# Side-chain changes in a minibinder against an EF-hand protein

## The starting design

The starting design is a three-helix minibinder of 74 residues, and its target is an EF-hand domain-containing protein.

Target sequence: MAAAAEQLTQEQLAEFKEAFSLFDKDGDGCITTKELGTVMRSLGQNPTEAELQDMINEVDADGNGTIDFAEFLSLMARKMKDTDSEEELKEAFRVFDKDQNGFISAVELRHVMTNLGEKLTDEEVDEMIREADVDGDGQINYEEFVKMMMVK

Starting binder sequence: NEDEDEDEDEDENDEEVQDRRFRRAYVLRRAVRNLRRRGTRGARLWARAILRLIKKLAKKGEAAVKFIYLMALQ

The two are predicted to dock like this:
Amino acid sequence: MAAAAEQLTQEQLAEFKEAFSLFDKDGDGCITTKELGTVMRSLGQNPTEAELQDMINEVDADGNGTIDFAEFLSLMARKMKDTDSEEELKEAFRVFDKDQNGFISAVELRHVMTNLGEKLTDEEVDEMIREADVDGDGQINYEEFVKMMMVK
Amino acid sequence: NEDEDEDEDEDENDEEVQDRRFRRAYVLRRAVRNLRRRGTRGARLWARAILRLIKKLAKKGEAAVKFIYLMALQ
């Protein structure tokens, strides 16, 4: 397995296998220009045969004219390593910071958790706040939220 | 389709919009892994919260759309 792919979780690997199977309708382990074109047209695009061949050639290391699962994985894993996590975590923070004041309060946290289908006791809310609240001010700012999510 | 949702929602079938959704779910799943490794009850509660958020955001087929997006950008 390529080094980039070894950072994938089991859930991500399962998602990529499912996605690959949408292209590899014959189940022969390879994506051809025909299969790539079929999926792209189902998504509203209309590539020419030359464009499809160019796309495959860009990732086809040995020039066999198809993309196998290992090449598919390599591409997906490499591109995901460059993901800027901070922007995506900022979007998640906005879900919890309902007042958009830069802080998640215990009241907001309880409200958001209820909307997500989780009813918390007061103790559980306090534990969630304490987990992220480094400065002990009883609220979670963006920096604390991101640190909690990005650090093991 | 309501126009008040801004042009980004009108681009739901846009490959770039689907790419952002996939990236968000990817980053959040990594956050869940990190939270679970902390071993505290507060972190487990946050992991549950994030998993519920991921379920709300995820769409089936996003990885296939992402692959096409990456192929088209080359």
């Amino acid at each position: 397995m390529a080094a980039a792919a070894e950072q994938l979780t089991q859930e991500q690997l399962a998602e990529f296998k499912e996605a690959f199977s949408l292209f590899d309708k014959d189940g022969d382990g390879c994506i051809t220009t025909k299969e790539l074109g079929t999926v792209m047209r189902s998504l509203g695009q209309n590539p020419t045969e030359a464009e499809l061949q160019d796309m495959i050639n860009e990732v086809d290391a040995d020039g066999n004219g198809t993309i196998d699962f290992a090449e598919f994985l390599s591409l997906m894993a490499r591109k995901m390593k460059d993901t800027d996590s901070e922007e995506e975590l900022k979007e998640a923070f906005r879900v919890f910071d309902k007042d958009q004041n830069g802080f998640i309060s215990a009241v907001e946290l309880r409200h958001v958790m209820t909307n997500l289908g989780e009813k918390l006791t007061d103790e559980e809310v306090d534990e969630m706040i304490r987990e992220a609240d480094v400065d002990g001010d009883g609220q979670i700012n963006y920096e604390e939220f991101v640190k909690m999510m990005m650090v093991k | 389709n309501e126009d008040e949702d801004e042009d980004e929602d009108e681009d739901e079938n846009d490959e770039e919009v689907q790419d952002r959704r996939f990236r968000r779910a990817y980053v959040l799943r990594r956050a869940v892994r990190n939270l679970r490794r902390r071993g505290t009850r507060g972190a487990r509660l946050w992991a549950r919260a994030i998993l519920r958020l991921i379920k709300k955001l995820a769409k089936k087929g996003e990885a296939a759309v992402k692959f096409i997006y990456l192929m088209a950008l080359q």

All structures and effects on binding described here are computed predictions, not measurements.

Binder helix 1 spans both halves of the target, mixing nonpolar contacts with salt bridges to glutamates. Helix 2 lies against the C-terminal half, around target Phe96, Met128 and Met149. Helix 3 meets the N-terminal half, around target Phe23, Leu43 and Met76. Each trial alters the parent sequence, meaning the best design so far, and is compared with it.

## Trial 1: arginine in place of Leu35, phenylalanine in place of Ala63

The predicted consequence of these changes is a loss in complex formation. In the parent sequence, Leu35 rests on target Met148 and Met149, and Ala63 on target Phe16. The variant cannot be placed reliably. Charge beside the methionines or bulk at position 63 could be responsible.

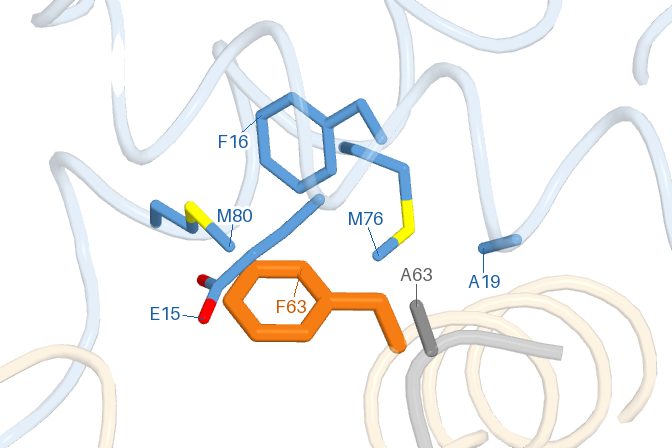
Phenylalanine in place of Ala63 near target Phe16, Ala19 and Met76, with the old side chain gray, the new one orange and target residues blue. Here and below, any dashes link polar atoms that lie close in one sampled model; only those that persist from model to model count as bonds in the text.

## Trial 2: serine in place of Trp46

Carrying serine here, the modelled complex appears far less stable than that of the parent sequence. Trp46 fills a pocket lined by target Phe96, Leu109, Met128, Ile140, Phe145, Met148 and Met149, and hydrogen-bonds to the Met128 backbone. No dependable pose emerges, but serine presumably leaves this hydrophobic pocket largely empty.

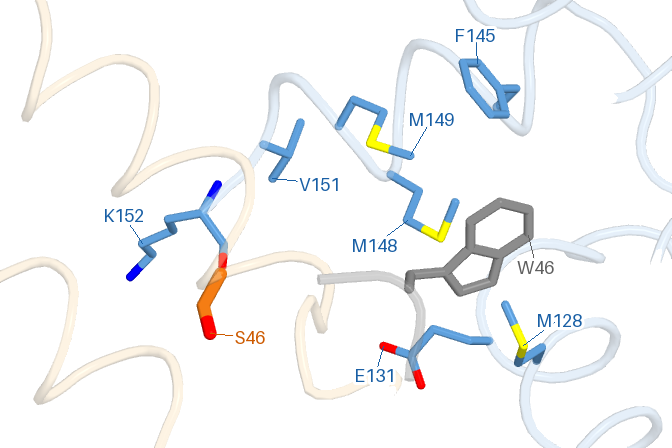
Serine in place of Trp46, laid onto the parent pose near target Met128, Phe145 and Met148.

## Trial 3: valine in place of Arg52

Predicted binding after this change is worse than that of the parent sequence. Arg52 lies against target Leu116 and forms a salt bridge with target Glu118. The variant's placement is uncertain, though a short, uncharged valine cannot supply that ion pair.

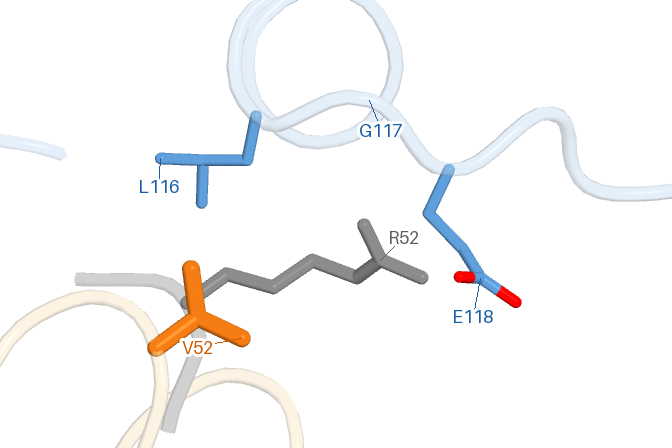
Valine in place of Arg52, overlaid on the parent pose beside target Leu116 and Glu118.

## Trial 4: lysine in place of Arg23, glutamine in place of Trp46

By the model's reckoning, this variant is a far weaker binder than the parent sequence. Arg23 originally touches target Thr83 and pairs with target Glu88; the new contacts cannot be assigned. Lysine keeps the charge, whereas glutamine offers a polar amide to the tryptophan's nonpolar pocket. Trial 2 makes position 46 the likelier cause.

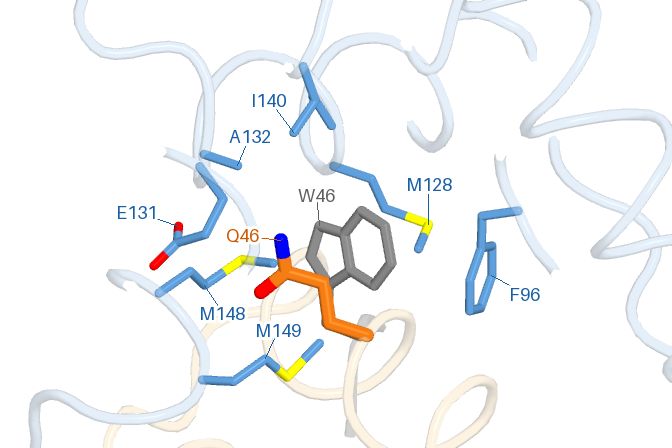
Glutamine in place of Trp46, laid onto the parent pose among target Phe96, Met128 and Ile140.

## Trial 5: tyrosine in place of Glu15

For complex formation, this change brings a predicted gain. Binder Glu15 hydrogen-bonds to target Gln45, and tyrosine lies against that residue instead. The ring's broader surface may help, as may removing a negative charge near an acidic target. Tyr15 joins the parent sequence.

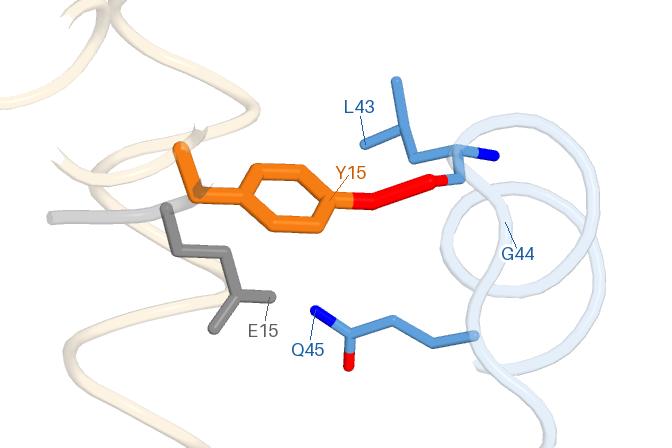
Tyrosine in place of binder Glu15, beside target Leu43, Gly44 and Gln45.

## Trial 6: glutamate in place of Gly42

With glutamate here, the computed complex looks far less stable than that of the parent sequence. Gly42 only grazes target Glu127, Met128 and Glu131. The variant has no trustworthy pose, but crowding and repulsion from those glutamates are both plausible. A position with little contact may still have no room to spare.

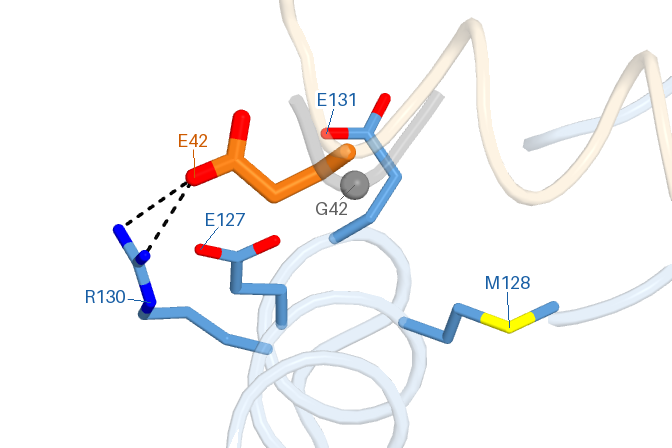
Glutamate in place of Gly42, near target Glu127, Met128 and Glu131.

## Trial 7: alanine in place of Leu35

Binding with alanine is expected to be worse than with the parent sequence. Leucine's contacts with target Met148 and Met149 disappear, probably because a methyl group cannot reach them. New contacts elsewhere, including binder Leu28 against target Ala92, apparently do not compensate.

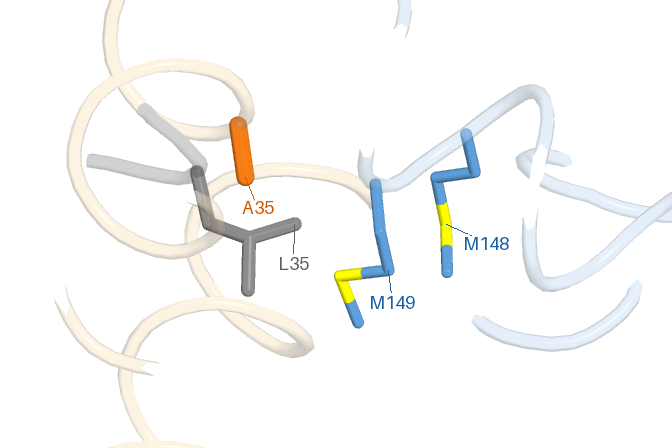
Alanine in place of Leu35, with target Met148 and Met149.

## Trial 8: alanine in place of Arg30, lysine in place of Arg33

The model rates this variant a stronger binder than the parent sequence. Position 30 gives up a hydrogen bond to target Ser85 and now just brushes target Thr9 and Gln12. Position 33 stays against Thr9 but loses a hydrogen bond to the target Gln7 backbone. Meanwhile, binder Arg24 gains packing with target Glu88, and binder Tyr26 with target Leu8. The local contacts do not explain the gain, and neither change can be credited alone. Both are carried forward.

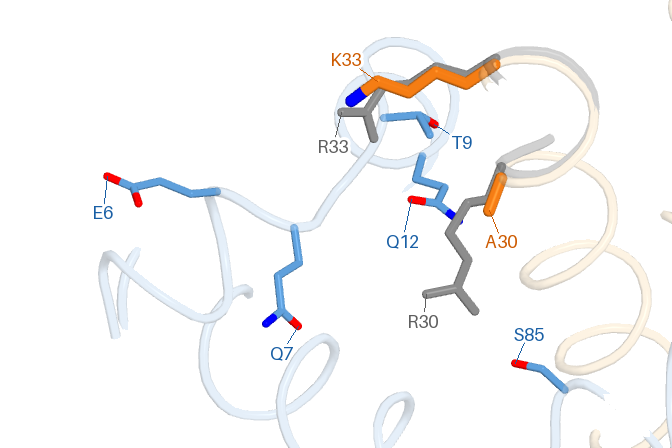
Alanine in place of Arg30 and lysine in place of Arg33, near target Gln7, Thr9, Gln12 and Ser85.

## Trial 9: threonine in place of Asn34

This change makes essentially no predicted difference to complex formation. Asn34 hydrogen-bonds to the backbone of target Met149 and Met150, while threonine packs against those residues. One kind of contact may offset the other. The parent sequence keeps Asn34.

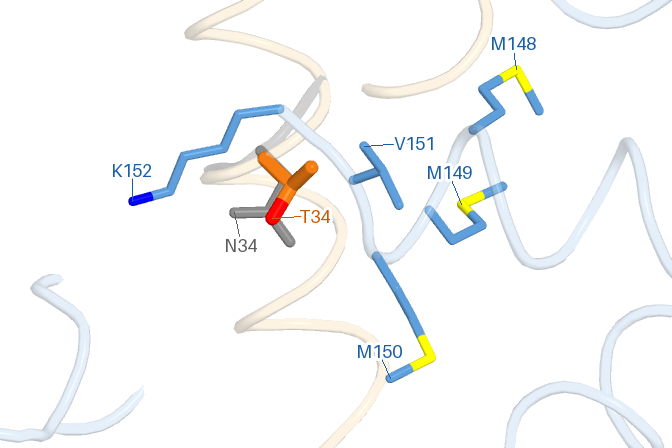
Threonine in place of Asn34, beside target Met149, Met150 and Lys152.

## Trial 10: tyrosine in place of both Lys56 and Phe67

Carrying both tyrosines, the modelled complex appears much less stable than that of the parent sequence. Beforehand, Lys56 touches target Leu116, and Phe67 sits among target Phe23, Phe72, Leu75 and Met76. Burying a hydroxyl there could be costly, but with paired changes and no reliable pose, the cause stays open.

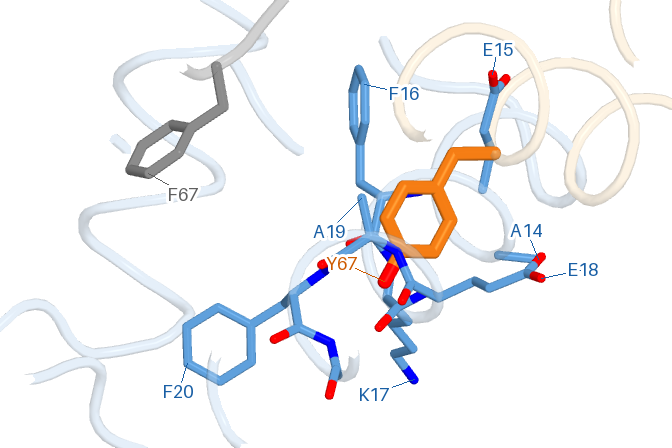
Tyrosine in place of Phe67, superimposed on the parent pose, with target Glu15, Phe16 and Ala19.

## Trial 11: isoleucine in place of Trp46

Computed binding after this change is far worse than that of the parent sequence, and no clear arrangement emerges. Isoleucine is hydrophobic, yet it lacks both the broad indole ring and the NH that bonds to the target Met128 backbone. Nonpolar character alone seems insufficient.

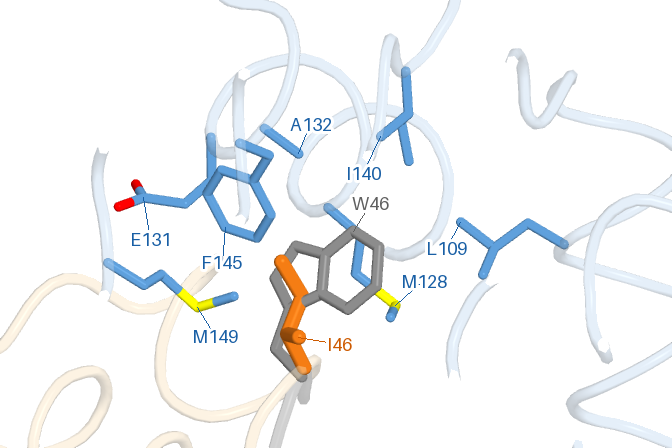
Isoleucine in place of Trp46, among target Leu109, Met128, Ile140 and Phe145.

## Trial 12: phenylalanine in place of Arg29

By the model's reckoning, this variant is a far stronger binder than the parent sequence. Arg29 touches target Glu11 and Gln12 and forms a salt bridge with target Glu15; phenylalanine simply lies against that last residue.

The pose also shifts. Binder Asp19 gains a salt bridge with target Lys79, binder Tyr26 hydrogen-bonds to target Glu15, and binder Phe22 trades target Phe16 for Lys79. Since a phenyl ring is no obvious partner for glutamate, the benefit may come from this wider resettling. Phe29 enters the parent sequence.

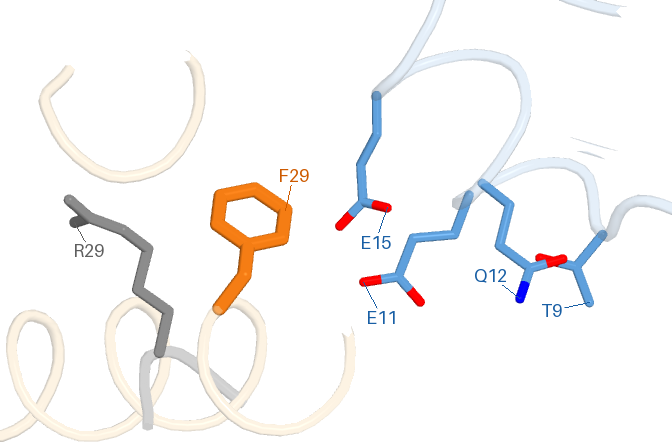
Phenylalanine in place of Arg29, near target Glu11, Gln12 and Glu15.

## Trial 13: threonine in place of Leu35

The computed effect on complex formation is a loss. Threonine scarcely reaches target Met148 and Met149, where leucine makes steady contact. Together with the alanine variant, this suggests that the site needs a longer nonpolar side chain.

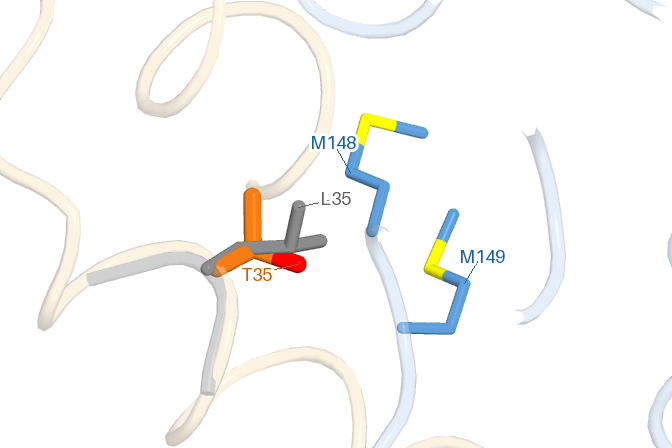
Threonine in place of Leu35, with target Met148 and Met149.

## Trial 14: glutamate in place of Tyr26, tyrosine in place of Trp46

With these changes, the predicted complex looks far less stable than that of the parent sequence. Position 26 still touches target Met80 but loses target Phe16 and the hydrogen bond to target Glu15. Tyr46 keeps the bond to the target Met128 backbone but no longer reaches target Phe96, Leu109, Ile140 or Phe145. Reduced aromatic packing at either site could contribute.

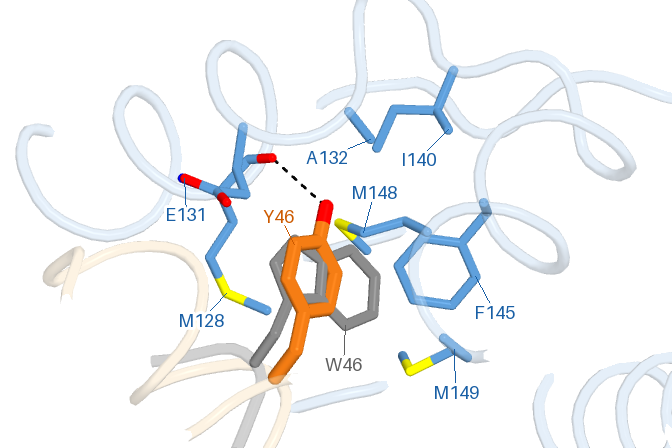
Tyrosine in place of Trp46, among target Met128, Glu131, Met148 and Met149.

## Trial 15: leucine in place of Phe67

Predicted binding with leucine is on par with that of the parent sequence. It retains phenylalanine's contacts with target Phe23, Phe72 and Met76 while losing target Met55 and Ile67. This patch seems to tolerate a smaller hydrophobic group. Phe67 stays in the binder.

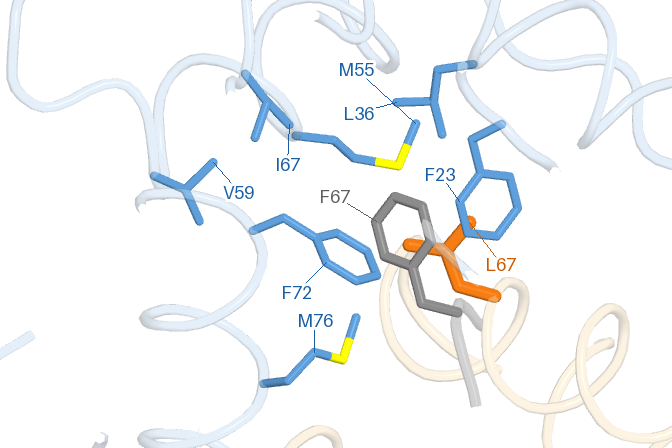
Leucine in place of Phe67, near target Phe23, Met55, Phe72 and Met76.

## Trial 16: aspartate in place of Glu62

The model judges this variant about as good a binder as the parent sequence. Both loop residues pair with target Lys79 and sit near the like charge of target Glu58, so shortening the side chain appears to alter little. Glu62 is retained.

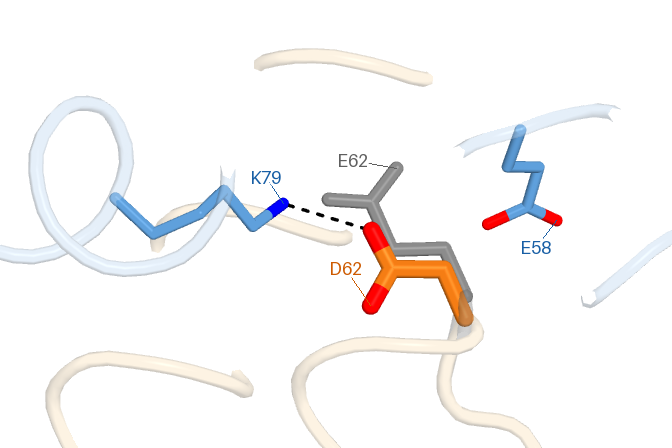
Aspartate in place of Glu62, with target Glu58 and Lys79.

## Trial 17: asparagine in place of Phe22, isoleucine in place of Ala49

Together, these changes bring a predicted loss in complex formation. Position 22 keeps target Lys79 but loses target Met76 and Met80, and binder Asp19 loses its salt bridge. Position 49 adds target Leu116 to its contacts with target Phe96 and Met113. Lost methionine packing, crowding at position 49, or both may be responsible.

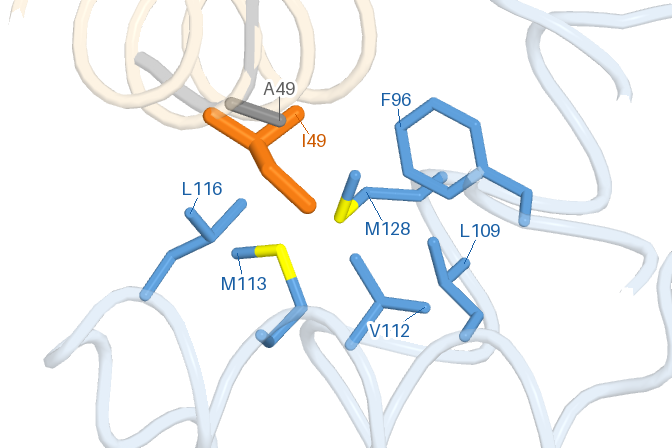
Isoleucine in place of Ala49, near target Phe96, Met113 and Leu116.

## Trial 18: tryptophan in place of Ala49

Carrying this tryptophan, the modelled complex appears far less stable than that of the parent sequence. The ring keeps alanine's partners and adds target Ala92, Val95, Leu116 and Phe145, but binder Leu53 loses target Phe96 and Leu116. The extra contacts seem to come at the cost of displacing a well-seated neighbor.

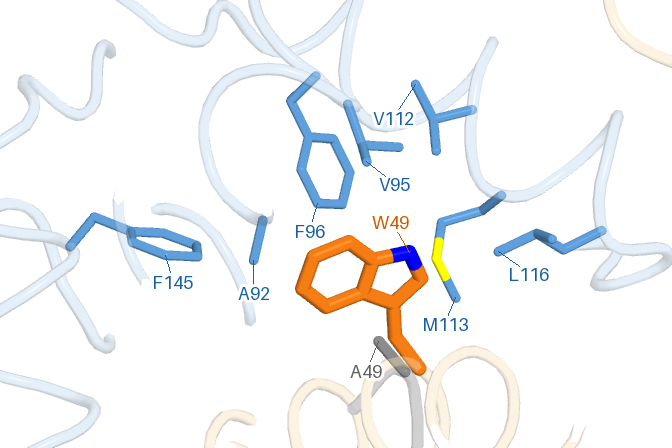
Tryptophan in place of Ala49, among target Val95, Phe96, Met113 and Leu116.

## Trial 19: tryptophan in place of Phe22, isoleucine in place of Ala31

Binding after these changes is predicted to be far worse than that of the parent sequence. Both positions keep their partners, with Trp22 adding target Phe16 and Ile31 adding target Leu89. However, binder Val27 loses Leu89, and binder Asn34 loses its hydrogen bond to the target Met150 backbone. Added bulk may unsettle helix 1, though neither change is tested alone.

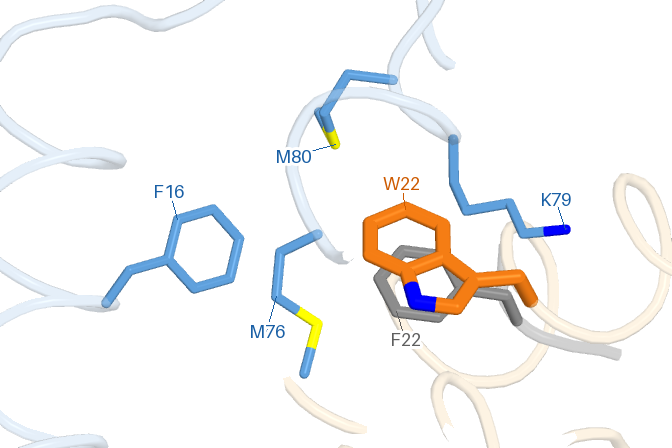
Tryptophan in place of Phe22, near target Phe16, Met76, Lys79 and Met80.

## The resulting design

The best design of the series has tyrosine in place of Glu15, phenylalanine in place of Arg29, alanine in place of Arg30 and lysine in place of Arg33. Its predicted binding is far better than that of the starting design, and its interface is modelled with confidence.

Final binder sequence: NEDEDEDEDEDENDYEVQDRRFRRAYVLFAAVKNLRRRGTRGARLWARAILRLIKKLAKKGEAAVKFIYLMALQ

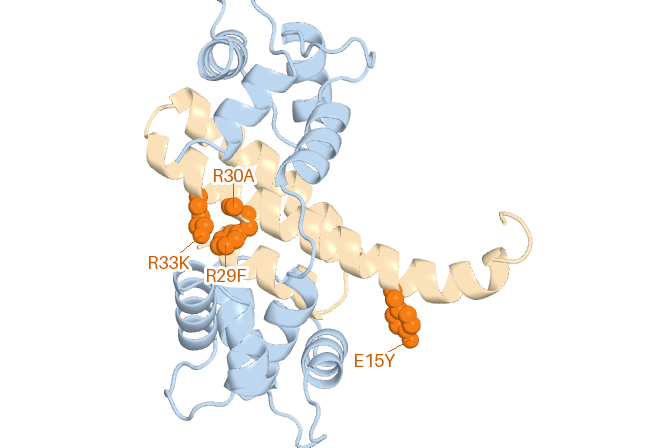
The whole final complex, with the target pale blue, the binder pale orange and side chains that differ from the start as orange spheres.

## What this target wants from a binder

On helix 2, the predictions favor tryptophan at position 46, where it fills a hydrophobic pocket and bonds to the target backbone. Around it they favor small residues, Gly42 and Ala49, and Arg52 opposite target Glu118.

On helix 1, they favor leucine at 35 against the target's methionines, tyrosine at 15, phenylalanine at 29, and Ala30 together with Lys33. Phe22 and Tyr26 look worth keeping, although that evidence comes only from paired changes. There is latitude for asparagine or threonine at 34, either acidic residue at loop position 62, and phenylalanine or leucine at 67 on helix 3.

The predictions argue against replacing Trp46, shortening Leu35, putting glutamate at 42, or adding bulk that gains contacts while pushing neighboring residues off the target.